# Designing a Binder for CWC24: Greasy Ridge, Charged Rim

The target is the pre-mRNA-splicing factor CWC24 from Vairimorpha, or possibly one domain of it. The site poses a mixed chemical problem. Along its middle run oily and aromatic side chains: the target's Val49, Ile62, Ile82, Phe83 and Tyr84. Around them sit charges of both signs, with Lys59 and Lys85 on one side and Glu64, Asp67 and Glu70 on another. A binder has to cover the grease and still answer each charge with its opposite.

The structures and the binding outcomes here all come from computation; nothing was measured.

Target sequence: MEHKTICTPFNKTGYCKYGDACKYSHIRINTQSLENICPICRLKISSAVFTNCNHEYCKECITESKDALEKCVFCGEETHGIFYKK

Starting binder sequence: SSMLEDLGDLAEIILKRMPDEEDKIKKRAEAAYKEYKKLKKLAPRSLEAAMYAEFFKAYYLGLKKHLETGDREEGLRKFREIFKRLMEKFSS

Here is the predicted structure of the unmutated complex.
Amino acid sequence: MEHKTICTPFNKTGYCKYGDACKYSHIRINTQSLENICPICRLKISSAVFTNCNHEYCKECITESKDALEKCVFCGEETHGIFYKK
Amino acid sequence: SSMLEDLGDLAEIILKRMPDEEDKIKKRAEAAYKEYKKLKKLAPRSLEAAMYAEFFKAYYLGLKKHLETGDREEGLRKFREIFKRLMEKFSS
């Protein structure tokens, strides 16, 4: 099992209708309090890229994750392949 | 690695993995063009914006070539050609 994408409903509200059967990770990320933690590998980000919705990922992890490359796990917006380095 | 090198690496992976569906290619091309247009307006006042504008133009043109030819490798080749010049222009 490589990486789990974070469950967006659970991340936003603490609730997901699938409960324990959900295939996504049930953790909550407080965007103000988190210190550049990649939601894919759950480690400190060393080579950051940002989506157009300004959410941070490891460059390596985003390239390996088909789901996150297409859709931001934090807010659910499609990336359209638009990424920035800051 | 420089900012541009990282962006180029990412764009190559994105273009290599581009879905074969015409509608998806169009959607990404439209998004790239929109981003380019937005950044182009900022470019006279910001070197960083100028660089990003050129980068998203390159990405757009690669996607457009893929769409026009139906050939992912043609799109990737187009992107690489433009990106090489971009690297020469903005890398220090």

The starting binder is a small protein whose three helices all contribute to the modelled interface. Each variant below carries one substitution and is compared with the template, meaning the best design so far. A variant becomes the new template only if it is predicted to bind better. Try to answer each question before reading on.

## A32I

Weaker or stronger: the binder with A32I, a larger oily residue in the middle of helix 2?

Prediction: Neither. The variant comes out about level, and the template stays as it is.

In the template, the binder's Ala32 only grazes the target's Ile82. Ile32 makes fuller contact with it, and the binder's Glu35 gains a salt bridge to the target's Lys17. Against that, the binder's Tyr59 loses its hydrogen bond to the backbone of His80 and its contact with Ile82. The likely reading is that gains and losses roughly cancel.

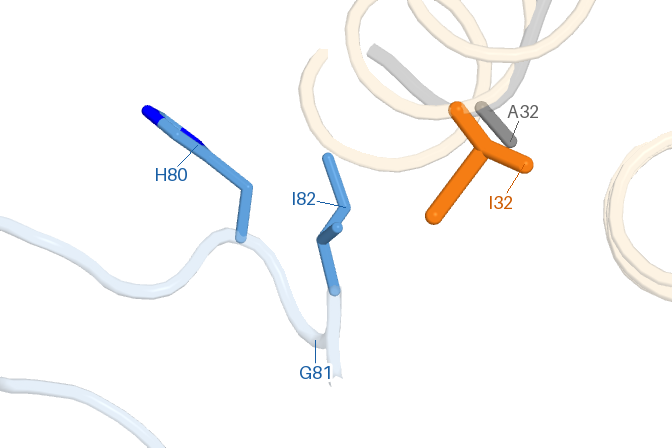
Close-up of A32I, old side chain gray and new one orange, with the target's His80, Gly81 and Ile82 in blue. Here and below, any dashes link polar atoms that lie close in one sampled model; a bond that most other predictions lack is treated as absent in the text.

## D6R

Is D6R, a charge reversal in helix 1, deleterious to binding of the target?

Prediction: Yes, deleterious. The variant is expected to bind less well, so the template is kept.

Asp6 of the binder forms salt bridges with two target lysines, Lys59 and Lys85. Arg6 makes neither. The binder settles in a different pose, where the new side chain lies only loosely near the target's Val73, Phe74, Cys75 and Gly76. Arginine carries the same positive charge as the lysines, so repulsion probably contributes.

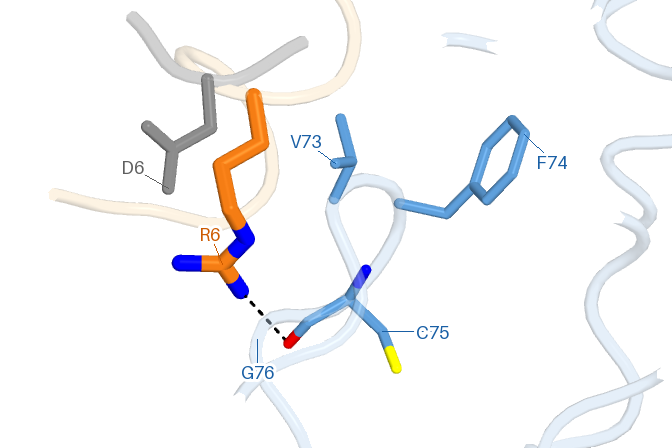
Close-up of D6R, with the target's Val73, Phe74, Cys75 and Gly76 drawn.

## I14W

Is binding better after I14W, which puts a large aromatic residue in helix 1, or not?

Prediction: Not better; unchanged. The template carries on.

The binder's Ile14 nestles against the target's Leu69, Gly81 and Phe83. Trp14 keeps all three and adds Glu70, while the binder's Leu10 reaches the target's Ile62. Elsewhere, the binder's Lys27 gives up its salt bridge with Glu78 and its contact with His80. The extra aromatic surface seems to buy nothing overall, perhaps because of those losses.

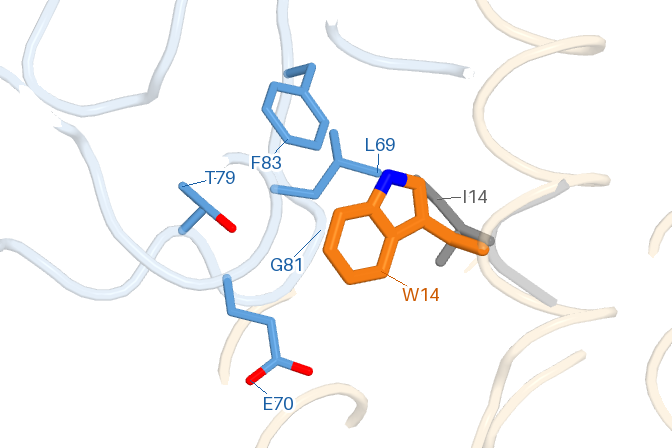
Close-up of I14W, with the target's Leu69, Glu70, Thr79, Gly81 and Phe83 drawn.

## I14F

Weaker or stronger: the binder with I14F, a smaller aromatic residue at the same place?

Prediction: Neither. Computed binding is about the same, and the template does not change.

Phe14 holds on to the target's Leu69, Gly81 and Phe83, and adds Glu70 and His80. The one contact lost elsewhere is between the binder's Tyr59 and the target's Ile82. As with tryptophan, more contact here does not translate into a better prediction. The spot appears to accept oily side chains of several shapes.

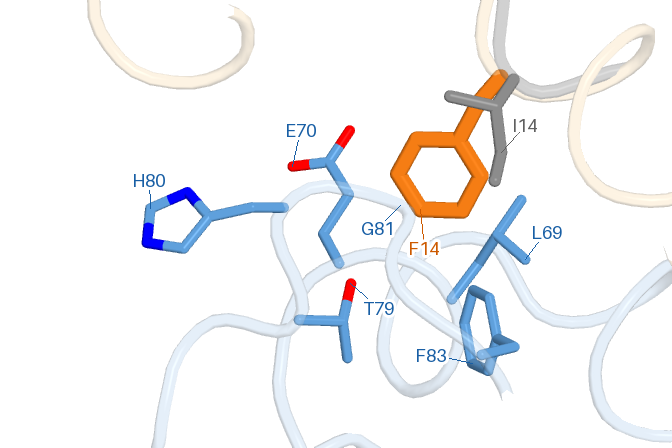
Close-up of I14F, with the target's Leu69, Glu70, Thr79, His80, Gly81 and Phe83 drawn.

## E35Y

Is E35Y, which trades an acid for an aromatic ring in helix 2, deleterious to binding of the target?

Prediction: Yes, deleterious. The variant is modelled as weaker, and the template stands.

Glu35 of the binder hydrogen-bonds to the target's Asn52 and Tyr84, and also lies against Ile82 and Tyr84. Tyr35 retains only the contact with Ile82. The binder's Lys27 also loses its salt bridge with Glu78 and its contact with His80. The likely cost is the loss of a charged, hydrogen-bonding group beside polar partners, which a bulky ring does not replace.

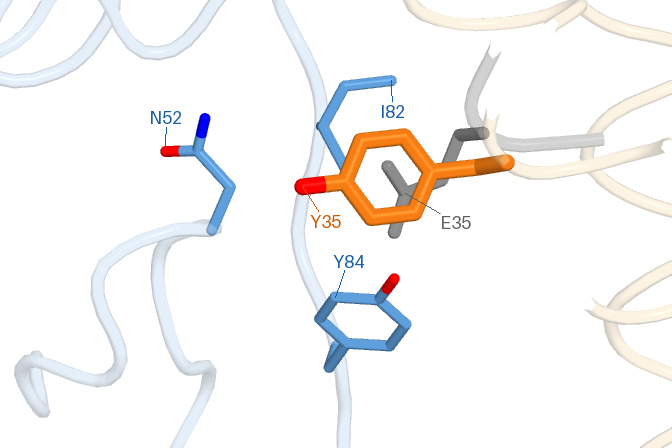
Close-up of E35Y, with the target's Asn52, Ile82 and Tyr84 drawn.

## K27G

Is binding better after K27G, which strips the side chain from a helix 2 lysine, or not?

Prediction: Not better; unchanged. The template remains in place.

The binder's Lys27 makes a salt bridge with the target's Glu78 and touches His80. Gly27 has no side chain to do either and is left with a faint brush against His80. Since the predicted binding holds level, the lysine's contacts probably contribute little in this template.

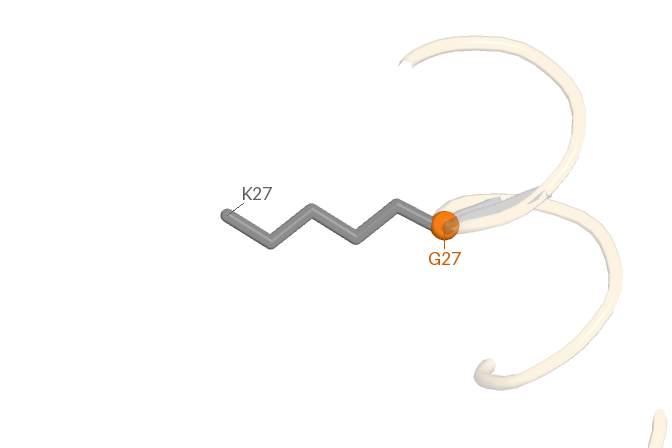
Close-up of K27G, where no target residue is close enough to be drawn.

## F56W

Weaker or stronger: the binder with F56W, one aromatic residue for a larger one in helix 3?

Prediction: Stronger. The variant is expected to bind better, and it becomes the new template.

Phe56 of the binder rests on the target's Ile82 and Tyr84. Trp56 keeps Ile82 and meets Phe83 instead of Tyr84. The pose shifts, and the work on the lysines is shared out anew: the binder's Asp9 gains a salt bridge with Lys85, while Asp6 gives up its salt bridges with Lys59 and Lys85. The binder's Leu10 now reaches Tyr84. Tryptophan's larger aromatic surface plausibly suits this greasy stretch, though the shift in pose may matter as much.

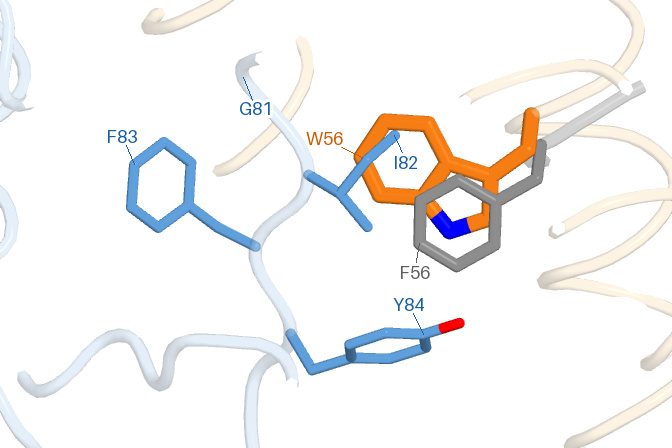
Close-up of F56W, with the target's Gly81, Ile82, Phe83 and Tyr84 drawn.

## Y59L

Is Y59L, which removes a ring and a hydroxyl from helix 3, deleterious to binding of the target?

Prediction: Yes, deleterious. The variant is predicted to be weaker, so the Trp56 template stays.

In this template, the binder's Tyr59 has only light contact with the target's His80, Gly81 and Ile82. Leu59 has no lasting contact at all. Two contacts appear elsewhere, from the binder's Ile13 to Val49 and from its Ala31 to Ile82, without rescuing the result. Leucine's smaller, wholly nonpolar side chain may be a poorer match, but contacts this light explain the drop only in part.

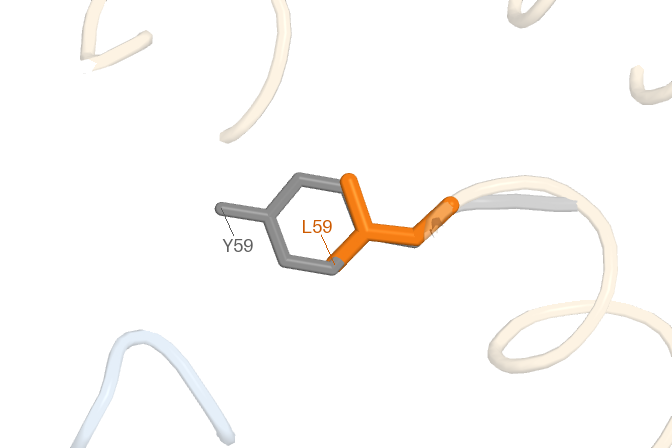
Close-up of Y59L, where no target residue is close enough to be drawn.

## L10V

Is binding better after L10V, a slightly shorter oily residue in helix 1, or not?

Prediction: Not. It's worse, by the computed ranking, and the template is retained.

The binder's Leu10 lies against the target's Phe83, Tyr84 and Lys85. Val10 keeps Phe83 but exchanges the other two for Lys59 and Thr63. The binder's Asp9 loses its salt bridge with Lys85, while Asp6 regains one with Lys59. Valine is smaller than leucine, so it probably covers the aromatic patch less completely.

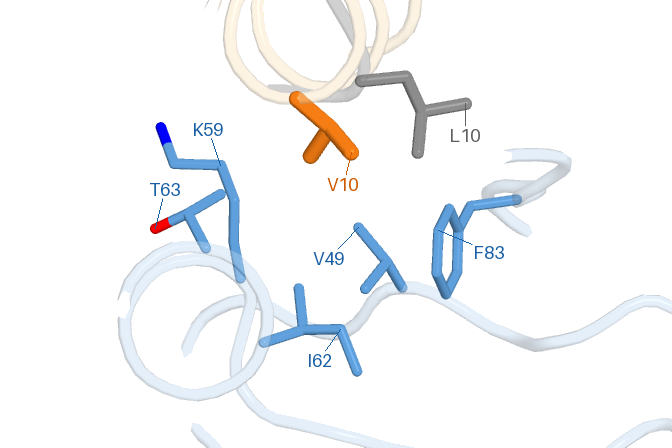
Close-up of L10V, with the target's Val49, Lys59, Ile62, Thr63 and Phe83 drawn.

## A32L

Weaker or stronger: the binder with A32L, another larger oily residue in the middle of helix 2?

Prediction: Weaker. The template is not replaced.

Leu32 makes firmer contact with the target's Ile82 than Ala32 does, yet the pose shifts. The binder's Asp9 loses its contacts with Lys59 and Lys85, including the salt bridge to Lys85, and Asp6 takes up Lys59 again. Bulk alone is not a safe explanation, because the similarly sized isoleucine was neutral here, although in the earlier Phe56 template. The contacts leave the difference open.

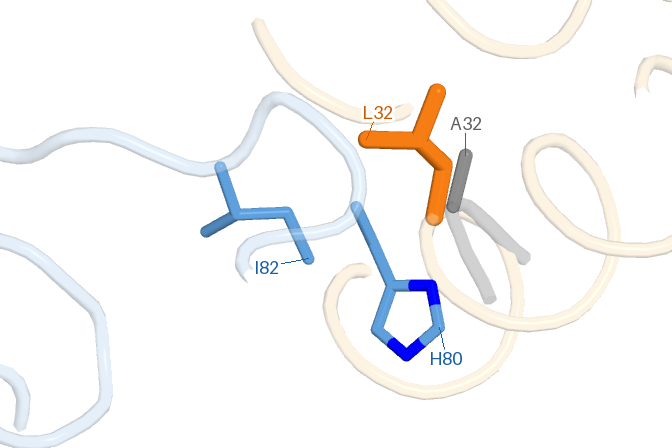
Close-up of A32L, with the target's His80 and Ile82 drawn.

## Y52N

Is Y52N, a small polar residue in place of an aromatic one in helix 3, deleterious to binding of the target?

Prediction: Yes, deleterious, and by a large margin. The template stays.

Tyr52 of the binder lies against the target's Tyr84 and hydrogen-bonds to the backbone of Lys85. Asn52 makes no lasting contact with the target. The pose also shifts, moving the hold on Lys59 from the binder's Asp9 towards Asp6. Asparagine is smaller and has no ring, so it probably cannot fill the tyrosine's place beside Tyr84.

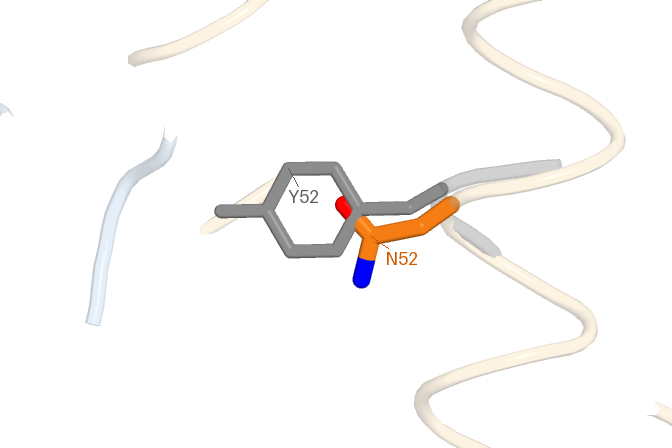
Close-up of Y52N, where no target residue is close enough to be drawn.

## D6E

Is binding better after D6E, which keeps the negative charge in helix 1 but lengthens the side chain, or not?

Prediction: Not. It's far worse in the computed ranking, and the template is kept.

The surprise lies in how little moves. Asp6 touches the target's Lys85 in this template, and Glu6 does too. Elsewhere, the binder's Leu39 loses Tyr84 and its Ala31 gains Ile82. These small changes do not account for so large a drop. All that can be said is that keeping the charge is not enough.

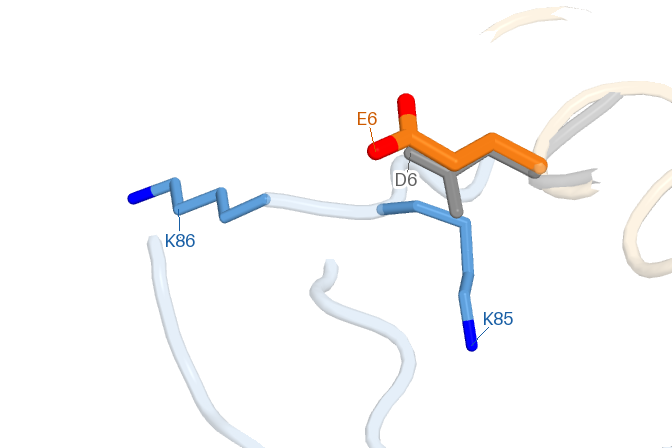
Close-up of D6E, with the target's Lys85 and Lys86 drawn.

## E35R

Weaker or stronger: the binder with E35R, a charge reversal in helix 2?

Prediction: Weaker, and far so. The template holds.

The binder's Glu35 again has its hydrogen bonds to Asn52 and Tyr84, plus contact with Ile82 and Tyr84. With Arg35, the model no longer places the binder on the target with any confidence, so there are no new contacts to interpret. The substitution removes the acid, as E35Y did, and adds a positive charge. That probably suits this spot badly.

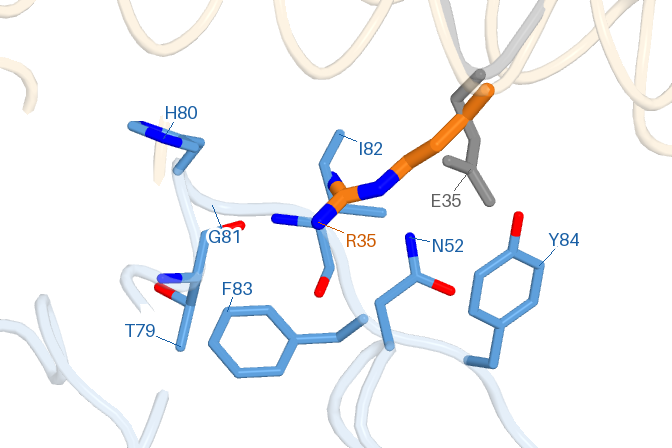
Close-up of E35R laid onto the earlier design's pose, with the target's Asn52, Thr79, His80, Gly81, Ile82, Phe83 and Tyr84 drawn.

## L10T

Is L10T, a short and partly polar residue in helix 1, deleterious to binding of the target?

Prediction: Yes, deleterious, with a large expected loss. The template is unchanged.

Of Leu10's three neighbors on the target, Thr10 keeps only Phe83; Tyr84 and Lys85 are lost. The pose shifts, and the binder's Asp6 takes over salt bridges with Lys59 and Lys85 as Asp9 lets go of Lys59. Threonine is smaller and more polar than leucine, a likely handicap against an aromatic patch.

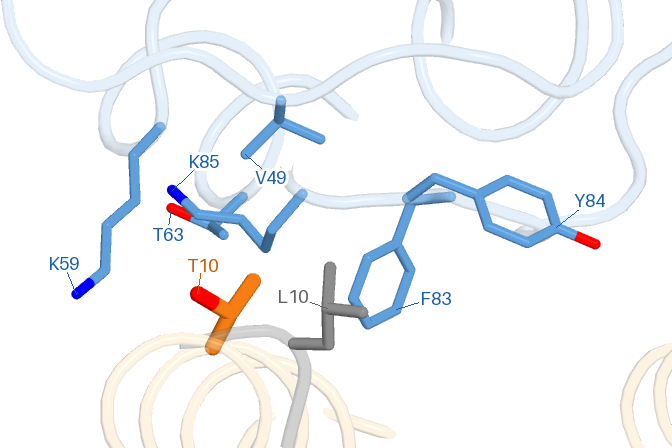
Close-up of L10T, with the target's Val49, Lys59, Thr63, Phe83, Tyr84 and Lys85 drawn.

## Y52Q

Is binding better after Y52Q, a longer polar residue than asparagine at the same helix 3 position, or not?

Prediction: Not. It's much worse, and the template stays.

Gln52 is left skimming the target's Lys85, with the contact to Tyr84 and the hydrogen bond to the Lys85 backbone both gone. The pose shifts much as it does with Y52N. Glutamine's extra length does not help, which suggests that the missing aromatic ring is the main problem.

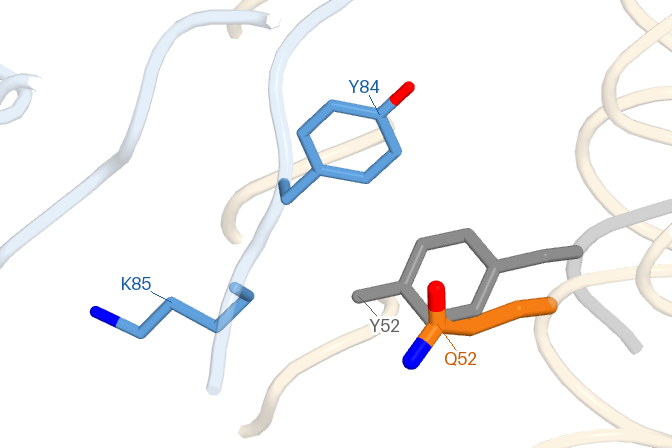
Close-up of Y52Q, with the target's Tyr84 and Lys85 drawn.

## R17N

Weaker or stronger: the binder with R17N, a shorter, uncharged residue in the loop after helix 1?

Prediction: Stronger. This variant becomes the new template, with Trp56 kept.

The binder's Arg17 does no more than lie against the target's Ala68. Asn17 hydrogen-bonds to the backbone of Thr63, Asp67 and Ala68, and touches the last two. Around it, the binder's Lys24 gains a salt bridge with Asp67, Arg28 a hydrogen bond to the backbone of Asp67, and Tyr59 a contact with Ile82. A compact polar side chain probably suits this loop of exposed backbone better than a long charged one.

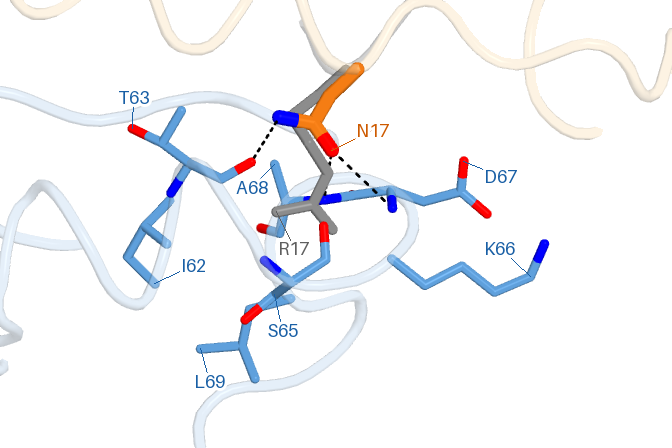
Close-up of R17N, with the target's Ile62, Thr63, Ser65, Lys66, Asp67, Ala68 and Leu69 drawn.

## I13E

Is I13E, an acid in place of an oily residue in helix 1, deleterious to binding of the target?

Prediction: Yes, deleterious, and strongly. The template with Asn17 and Trp56 stays.

The binder's Ile13 sits against the target's Ile62 and Thr63. Glu13 hydrogen-bonds to Thr63 and touches Lys59, but loses Ile62. The pose shifts, and the binder's Leu10 parts from Phe83, Glu12 from its salt bridge with Lys59, and Lys16 from Thr63. Placing a charge where an oily side chain met Ile62 is the likely fault.

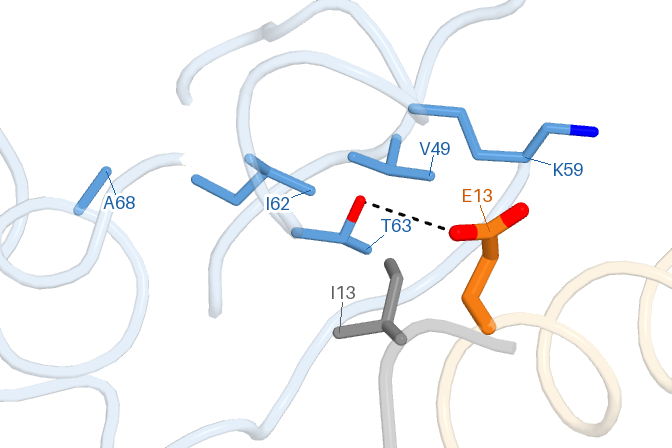
Close-up of I13E, with the target's Val49, Lys59, Ile62, Thr63 and Ala68 drawn.

## A32E

Is binding better after A32E, an acidic residue in the middle of helix 2, or not?

Prediction: Not. It's far worse, and the template is left as it was.

Ala32 has only a slight touch on the target's Ile82. With Glu32, the model cannot settle the binder on the target with confidence, so no new contacts can be read. A larger, charged side chain facing oily Ile82 is a plausible cause.

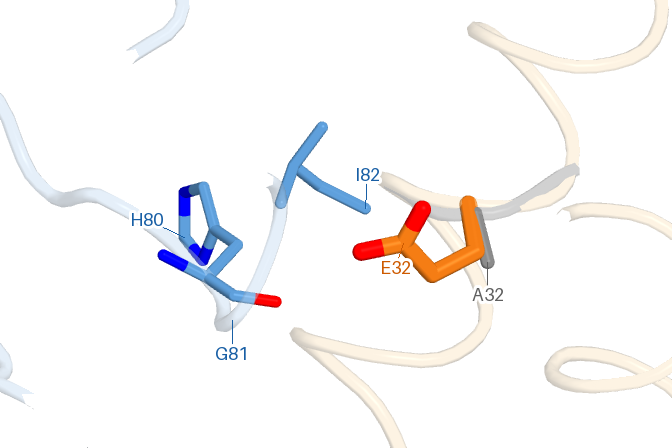
Close-up of A32E laid onto the earlier design's pose, with the target's His80, Gly81 and Ile82 drawn.

## The best design

The overall best carries two substitutions, F56W and R17N, and is predicted to bind far better than the starting binder.

Final binder sequence: SSMLEDLGDLAEIILKNMPDEEDKIKKRAEAAYKEYKKLKKLAPRSLEAAMYAEFWKAYYLGLKKHLETGDREEGLRKFREIFKRLMEKFSS

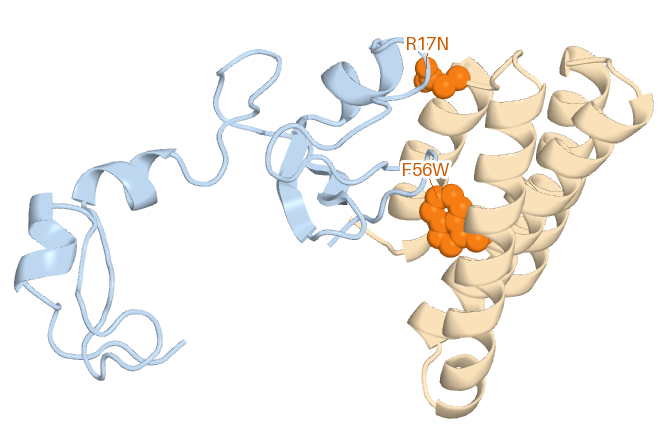
The whole final complex, target pale blue and binder pale orange, with the side chains that differ from the start as orange spheres.

## What this target wants from a binder

The predictions favor an oily and aromatic core. Position 10 wants leucine: valine is worse and threonine much worse. Position 13 favors an oily residue over an acid. Position 52 wants its tyrosine beside the target's Tyr84, since both polar replacements fail badly. Position 56 favors tryptophan over phenylalanine against Ile82 and Phe83. Position 59 favors tyrosine over leucine, for reasons the contacts only partly show.

Around that core, charge and size need care. Position 35 favors glutamate, near the target's Asn52 and Tyr84. Position 6 favors aspartate; arginine and even glutamate are predicted to be worse. The binder's Asp9 and Glu12 also meet Lys59, while Lys16, Lys24 and Arg28 answer the target's acids, but none of these five was varied, so their importance is inferred from contacts alone. Position 17 favors a short polar asparagine that can reach the target's backbone.

Position 32 is best left small: isoleucine was neutral in the starting template, but leucine and especially glutamate did worse later. Positions 14 and 27 look tolerant, though they were tested only in the starting template. The predictions advise against polar or charged residues in the greasy core, positive charge near the target's lysines, and the assumption that more contact always means better binding.